Researcher: The site on this target, a carrier domain-containing protein from Actinomycetes, mixes exposed hydrophobic side chains with acidic ones. How does a binder cover the greasy part without stranding the charges away from water? Here are the sequences.

Target: MSSVQNRFFGLLANKIGIETAALVPDATLESLDLDSLLLIELSVAVEKEFGVVVDETELSVERTLGDVLATLDEKLAVQA

Starting minibinder, 79 residues: SDAEIERQIVALILAILRNGASAAEVRRFIDAYLRSGADAALEVFRGSEQERDARALADLLERNPPQFVADFLKRLTGQ

Predicted starting complex, target first:
Amino acid sequence: MSSVQNRFFGLLANKIGIETAALVPDATLESLDLDSLLLIELSVAVEKEFGVVVDETELSVERTLGDVLATLDEKLAVQA
Amino acid sequence: SDAEIERQIVALILAILRNGASAAEVRRFIDAYLRSGADAALEVFRGSEQERDARALADLLERNPPQFVADFLKRLTGQ
């Protein structure tokens, strides 16, 4: 499990309050009951933690945590 | 336009969250606004670092058609 994945799942557990057992790459954002306000909060948390912007329009509810991690990885690679 | 107003609402929510508020506090603001109006909503952030942005948000909501605002706020919170 990558450092990025550990940190991202930590945000979901600690800032958003999602149970650790639900944090698997195949889980969709919809399955985690993330409404638009929580997605905006997640976007803010990601920006603070990683220094990249993943705004709420990139966090559609049909995407999986793995999809979001891939987006995050891509943005971090471009930032470097 | 409706999309521009929605973007402005989200921008102020982002500012409030970036300044240290939680989604729970923003949800309380929204719920109070829908239930009891701007004054009730502003109590959520009275005396906080977010009070200025919360006041700007309340002013924006009050300047726009009540049905449009209520419908959008309900969508944001899954109501």

Modeller: Each binding verdict here rests on a predicted interface, so structures and outcomes alike are computed, not measured. The target presents Leu37, Leu38, Ile40 and Val44 on a helical surface, amid Asp35, Glu41, Glu47, Asp55 and Glu56. Every residue we mention from 35 to 56 is the target's; all others, and all mutations, are the binder's. Each candidate is compared with the template, the best design so far.

Researcher: Hypothetically, would R18D with L76S make the starting binder worse or better?

Modeller: Far worse, by prediction, with no reliable placement on the target. In the template, Arg18 on helix 1 forms a salt bridge with Glu47, lies against Val44 and makes a backbone hydrogen bond to Lys48. Leu76, on helix 5, bonds backbone to backbone with Leu37. Aspartate may repel Glu47, though serine could share the blame.

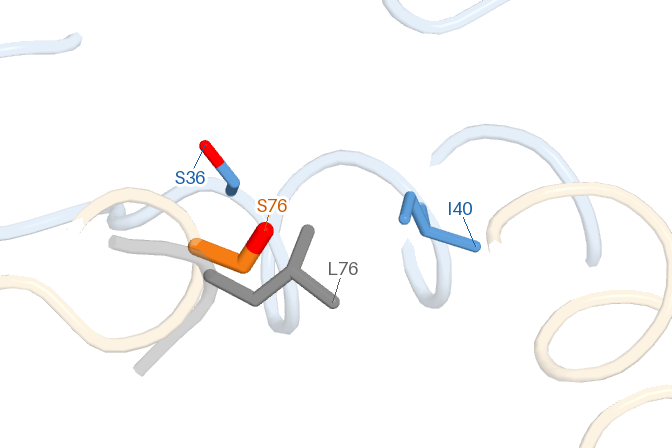
L76S near target Ser36 and Ile40, with the old side chain gray, the new one orange and target residues blue. These views use one predicted model apiece and draw its polar contacts as dashes; some don't hold up in repeat predictions, and the text doesn't count them.

Researcher: Tighter or looser binding after R18E and S22A?

Modeller: Looser, as modelled. Glu18 still reaches Val44 but puts a negative charge beside Glu47, probably turning attraction into repulsion. Loop residue 22 only grazes Glu41, whether serine or alanine.

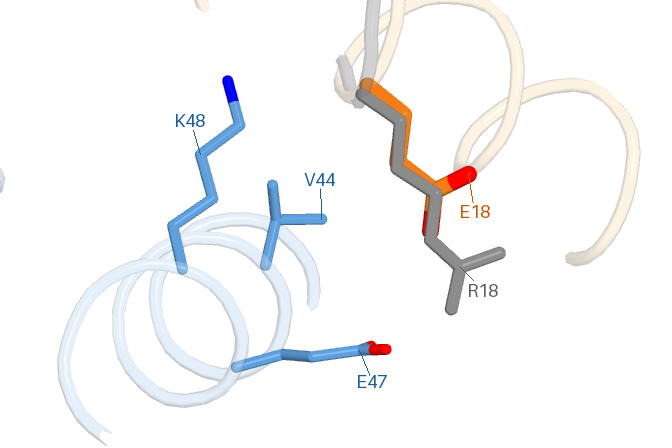
R18E with target Val44, Glu47 and Lys48.

Researcher: What do L17W and R27N do to binding?

Modeller: They are predicted to weaken it greatly, leaving the binder's position uncertain. Leu17, on helix 1, nestles among Ile40, Glu41 and Val44, where tryptophan may be too bulky. Arg27, on helix 2, pairs with Asp35 and lies along Leu37; asparagine has neither its charge nor its reach.

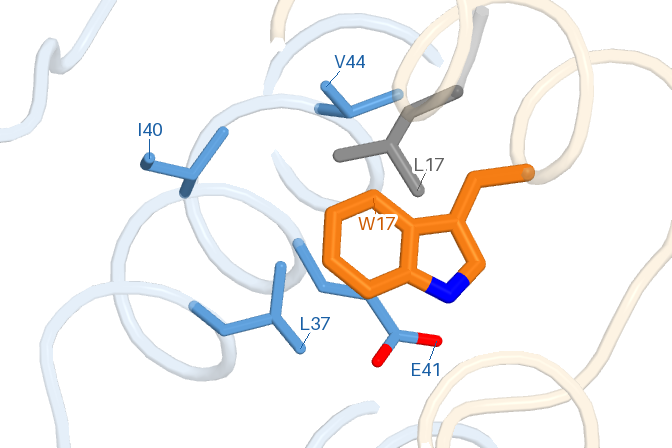
L17W with target Leu37, Ile40, Glu41 and Val44.

Researcher: Are I13L and L17H deleterious to binding?

Modeller: Yes, severely so in the prediction, and no trustworthy complex emerges. Ile13 only brushes Leu37 and Ile40, so I suspect the polar histidine ring, a poor substitute for leucine against Ile40 and Val44.

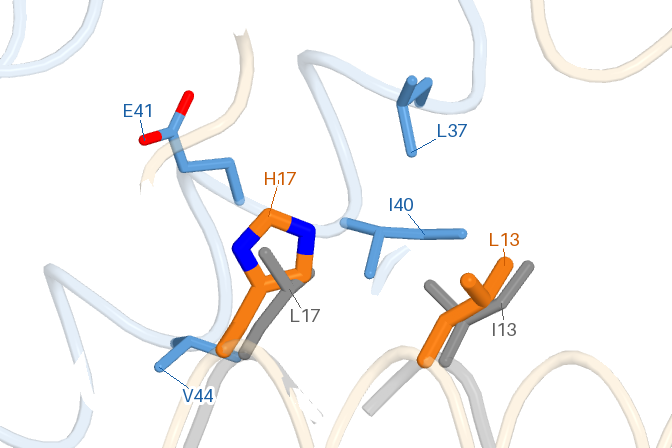
L17H and I13L with target Leu37, Ile40, Glu41 and Val44.

Researcher: Consider V26I with T77Y. Do they raise, lower or preserve binding?

Modeller: They lower predicted binding. Ile26 on helix 2 rests against Leu37 as valine did, and Tyr77 on helix 5, like threonine, hardly meets Asp35 and Leu37. Binder Ala23 even gains contact with Leu37, so the contacts don't explain the decline.

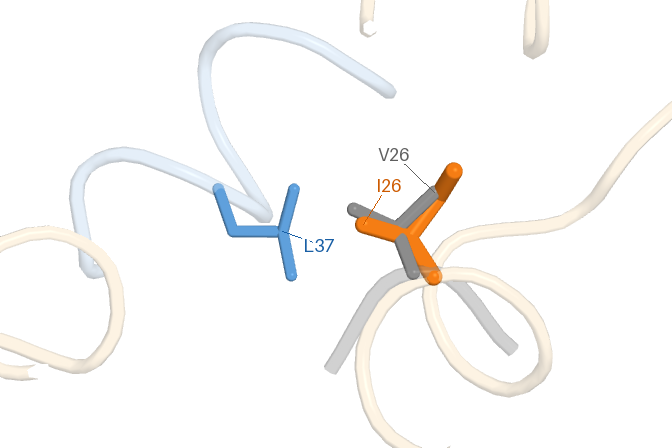
V26I beside target Leu37.

Researcher: Would S22N with D31N make the binder worse or better?

Modeller: Better, by prediction, and this candidate becomes the template. Asn22 skims Glu41 as serine did, and residue 31 on helix 2 has no lasting target contact either way. Shedding a negative charge might help against an acidic surface, but the contacts offer no explanation.

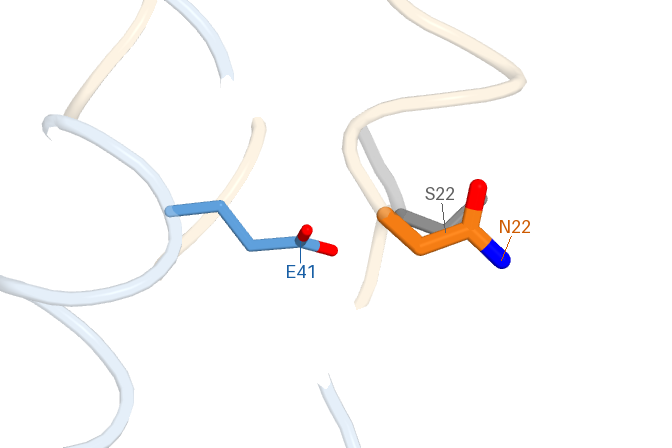
S22N beside target Glu41.

Researcher: Tighter or looser after N22Y and R27H?

Modeller: Much looser, as computed. His27 keeps the Leu37 contact, but the salt bridge to Asp35 becomes a hydrogen bond. A mostly neutral histidine is plausibly a weaker partner for that carboxylate. Tyr22 stays marginal to Glu41.

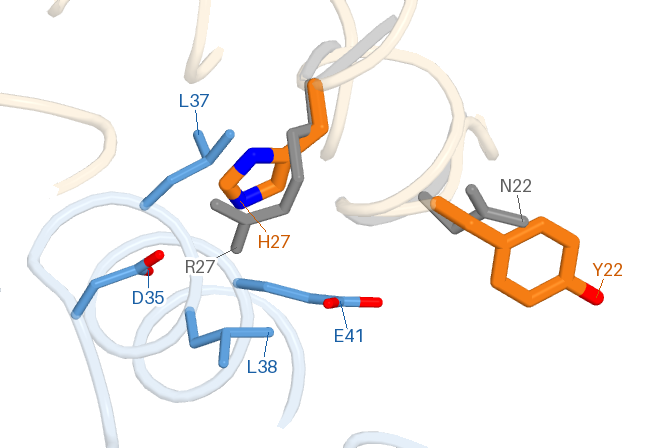
R27H and N22Y with target Asp35, Leu37, Leu38 and Glu41.

Researcher: What do N22D and A23L do?

Modeller: They sharply weaken modelled binding. Ala23, on helix 2, sits against Glu41 and hydrogen-bonds to it through the backbone. Leu23 touches Leu37, Leu38 and Glu41 but loses that bond. Binder Ile13 gains Leu37 while Leu17 leaves Ile40, suggesting that the extra bulk shifts the binder. Asp22 loses its faint contact with Glu41, perhaps through repulsion.

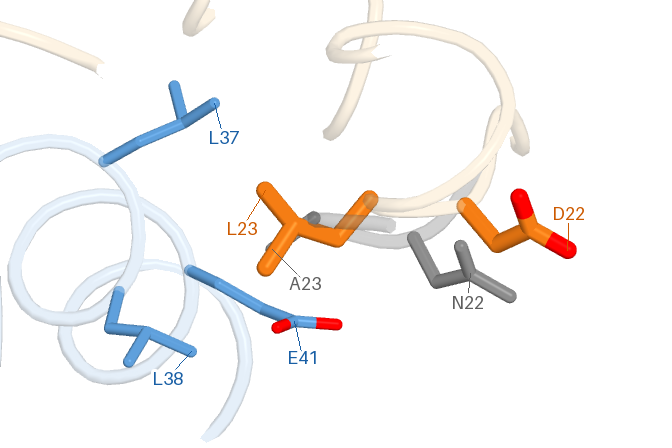
A23L and N22D with target Leu37, Leu38 and Glu41.

Researcher: Are L17Y and L76Q deleterious?

Modeller: Yes, the predicted loss is large. Tyr17 keeps leucine's neighbours and adds a hydrogen bond to the Leu37 backbone. Gln76 touches and bonds to Ser36, giving up its backbone bond with Leu37. Binder Ile13 and Ile30 gain contacts, but Ala23 no longer nestles against Glu41. The new bonds seem to come at the expense of the original fit.

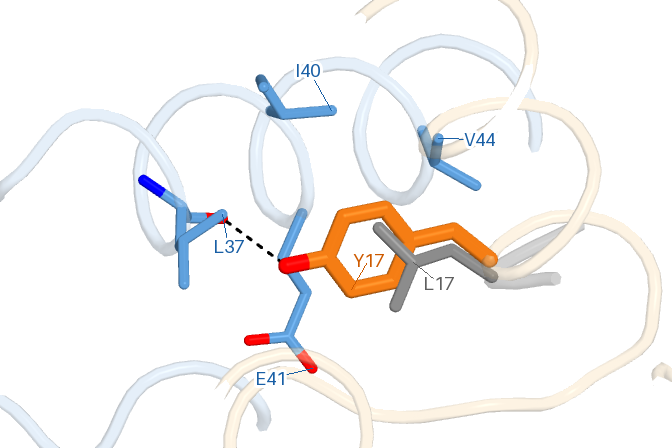
L17Y with target Leu37, Ile40, Glu41 and Val44.

Researcher: Consider A23I with R75F. Is binding raised, lowered or preserved?

Modeller: Lowered a great deal, in the model. Ile23 meets Leu37 and Glu41 without the backbone bond, and again Ile13 gains Leu37 while Leu17 loses Ile40. Residue 75 on helix 5 merely grazes Ser36 before and after. The repeated pattern suggests that position 23 has little spare room.

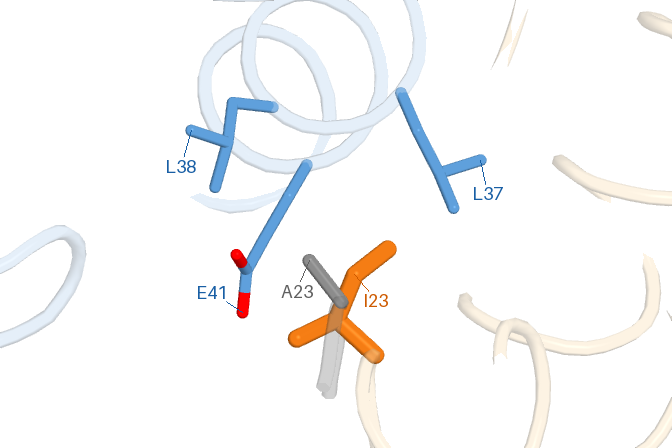
A23I with target Leu37, Leu38 and Glu41.

Researcher: Hypothetically, would L14K with T77I be worse or better?

Modeller: Better, as predicted, so both carry forward into the template. Leu14, on helix 1, touched only Ile40. Lysine lays its hydrocarbon stem across Ile40 and Val44, while its charged tip forms salt bridges with Asp55 and Glu56 in the target. Binder Arg18 gives up Val44, and Ile77 stays as peripheral as threonine. Lysine is the likelier contributor, since it suits both chemistries of the site.

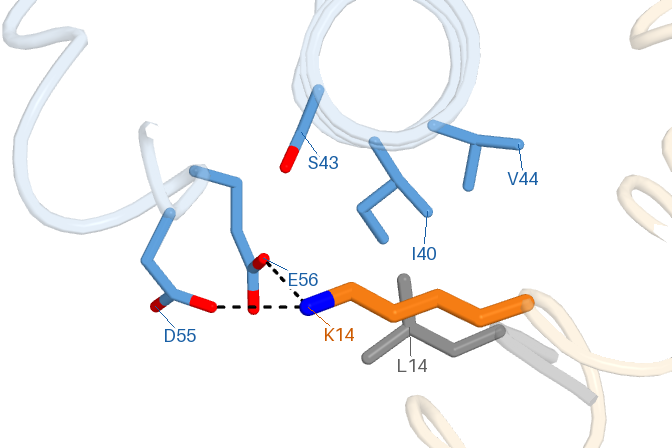
L14K with target Ile40, Ser43, Val44, Asp55 and Glu56.

Researcher: Tighter or looser after V10A and I77A?

Modeller: Looser, by prediction. Val10 on helix 1 leans on Ile40, whereas alanine falls short and just brushes Glu56. Ala77 loses a slight touch on Leu37. Arg18 regains Val44, but that apparently cannot offset the lost hydrophobic cover.

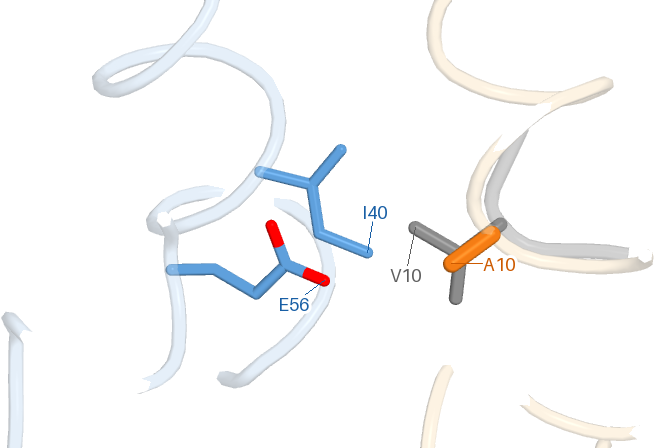
V10A with target Ile40 and Glu56.

Researcher: What do V10K and L17K do to binding?

Modeller: They weaken it drastically in the model, which finds no dependable arrangement. Both original side chains cover Ile40. Lysines here may bury their charges against hydrophobic surface, and they also crowd positive charge around binder Lys14.

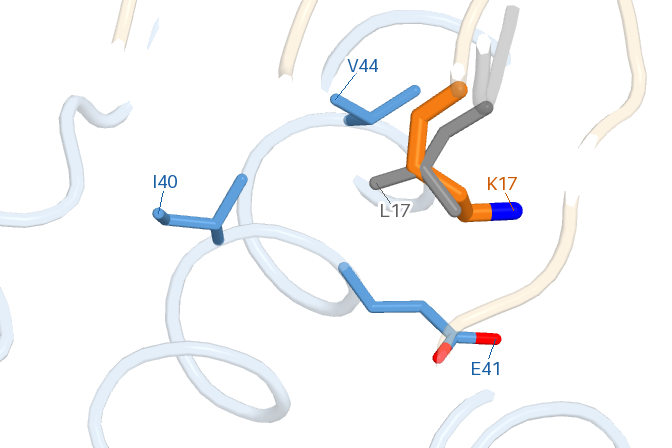
L17K with target Ile40, Glu41 and Val44.

Researcher: Are K14V and I30V deleterious?

Modeller: Yes, computed binding falls. Val14 scarcely reaches Ile40 and Val44 and cannot pair with Asp55 or Glu56, the likeliest cost. Val30, on helix 2, loses isoleucine's slight contact with Leu37. Binder Leu76 settles against Ser36 and Leu37 without making up the difference.

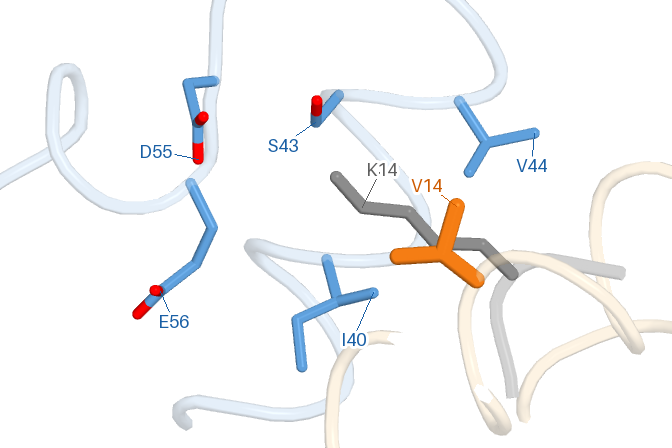
K14V with target Ile40, Ser43, Val44, Asp55 and Glu56.

Researcher: Consider N22Q with L76F. Do they raise, lower or preserve binding?

Modeller: They lower it greatly, as modelled. Phe76 spreads over Ser36, Leu37 and Ile40, but its backbone bond moves from Leu37 to Ser36. Val44 also passes from binder Lys14 to Arg18, so the ring may be nudging the whole interface. Gln22 remains at the fringe of Glu41.

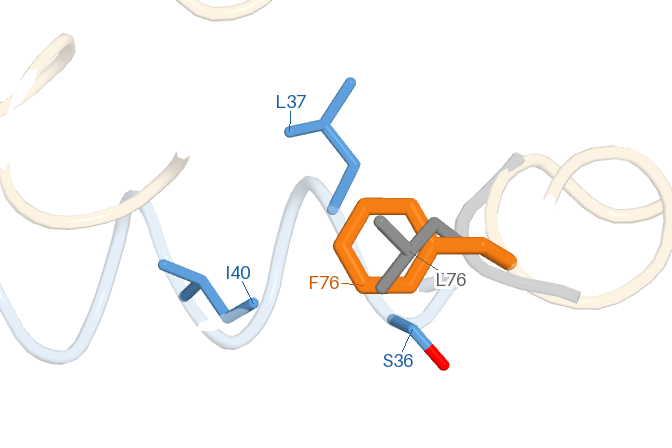
L76F with target Ser36, Leu37 and Ile40.

Researcher: Would L12G with D71N make the binder worse or better?

Modeller: Neither; predicted binding is about the same, and the template stays. Position 12 on helix 1 and position 71 on helix 5 have no stable target contact before or after. Evidently, removing an acid does not guarantee a gain.

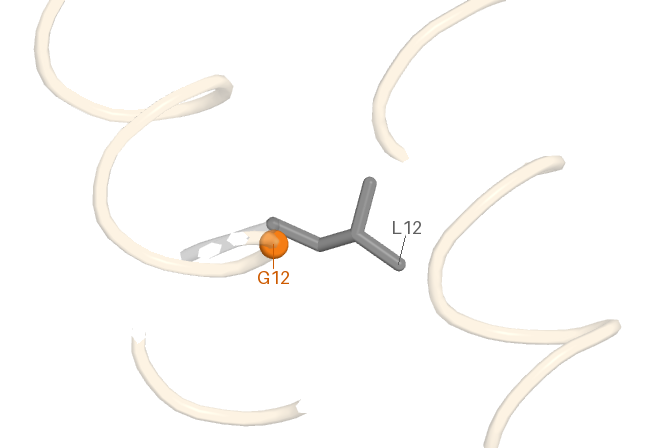
L12G, with no target residue close enough to be drawn.

Researcher: Tighter or looser after L17Q and R75I?

Modeller: Far looser, by prediction. Polar Gln17 keeps Glu41 but leaves Ile40 and Val44, probably the main loss. Binder Ile13 picks up Leu37 and Ile40, and Arg18 picks up Val44, yet Leu76 loses its backbone bond to Leu37. Ile75, like arginine, only skims Ser36.

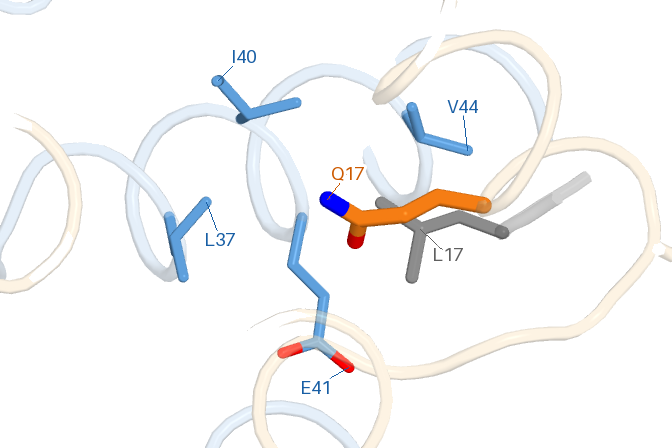
L17Q with target Leu37, Ile40, Glu41 and Val44.

Researcher: What do V10H and N22H do?

Modeller: They greatly weaken predicted binding. His10 keeps Ile40 and adds Glu56, His22 still just grazes Glu41, and binder Ile13 and Arg18 gain Ile40 and Val44 respectively. The contacts don't account for the fall, though a polar ring may suit Ile40 less well than valine.

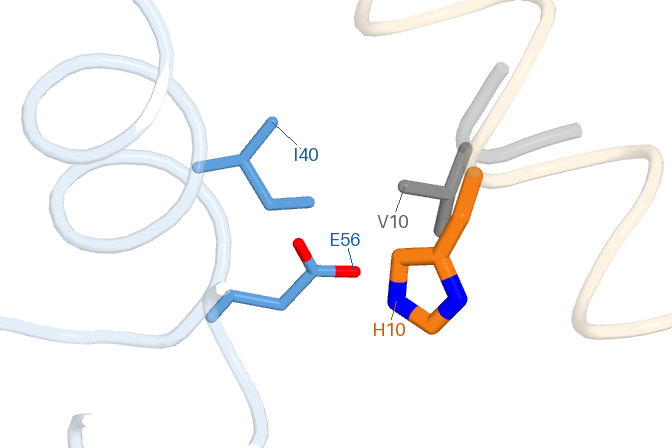
V10H with target Ile40 and Glu56.

Researcher: Are K14R and L76G deleterious?

Modeller: Yes, modelled binding drops. Arg14 keeps the charge but hydrogen-bonds to Ser43, abandoning Ile40, Val44, Asp55 and Glu56. Gly76 loses the bond to Leu37 and hardly touches Ser36, perhaps because glycine loosens the helix. Ile13 gains Ile40, but either loss could outweigh that.

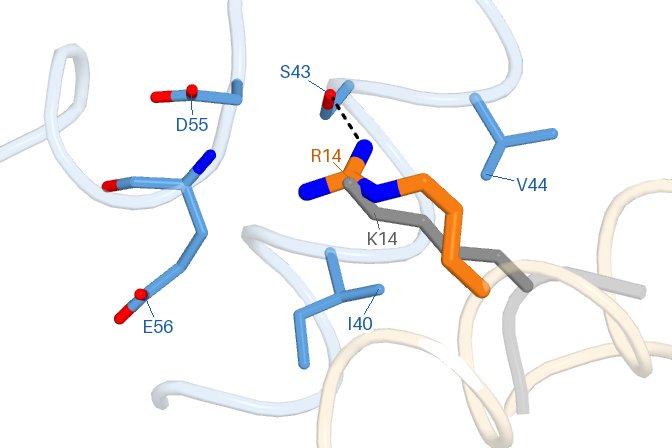
K14R with target Ile40, Ser43, Val44, Asp55 and Glu56.

Researcher: Which design comes out best overall?

Modeller: The template carrying L14K, S22N, D31N and T77I. Its predicted binding is far better than the starting design's, and its interface is modelled with confidence.

Final sequence: SDAEIERQIVALIKAILRNGANAAEVRRFINAYLRSGADAALEVFRGSEQERDARALADLLERNPPQFVADFLKRLIGQ

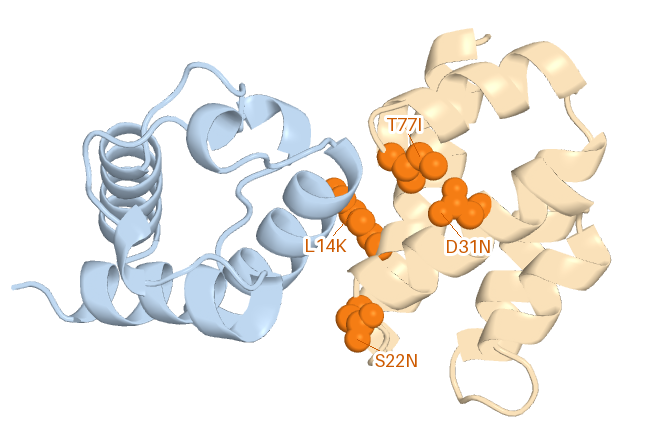
The final complex, with the target pale blue, the binder pale orange and side chains that differ from the start as orange spheres.

Researcher: So what does this target want from a binder?

Modeller: The predictions favor a compact hydrophobic centre with positive charges around it, though mutations came in pairs, so individual credit is inferred. Binder Leu17 covers Ile40 and Val44, supported by Val10 on Ile40 and Val26 on Leu37. At the rim, Lys14 reaches Asp55 and Glu56, Arg18 meets Glu47, and Arg27 meets Asp35. Small Ala23 and aliphatic Leu76 appear to preserve the backbone hydrogen bonds to Glu41 and Leu37.

They disfavor aromatic, polar or charged replacements at 17, shrinking or adding polarity at 10, acids at 18, bulk at 23 and neutral residues at 27. Position 14 seems to need lysine's shape as well as its charge, and every candidate replacing Leu76 fares worse. Extra contacts count for little in these predictions when they displace that arrangement.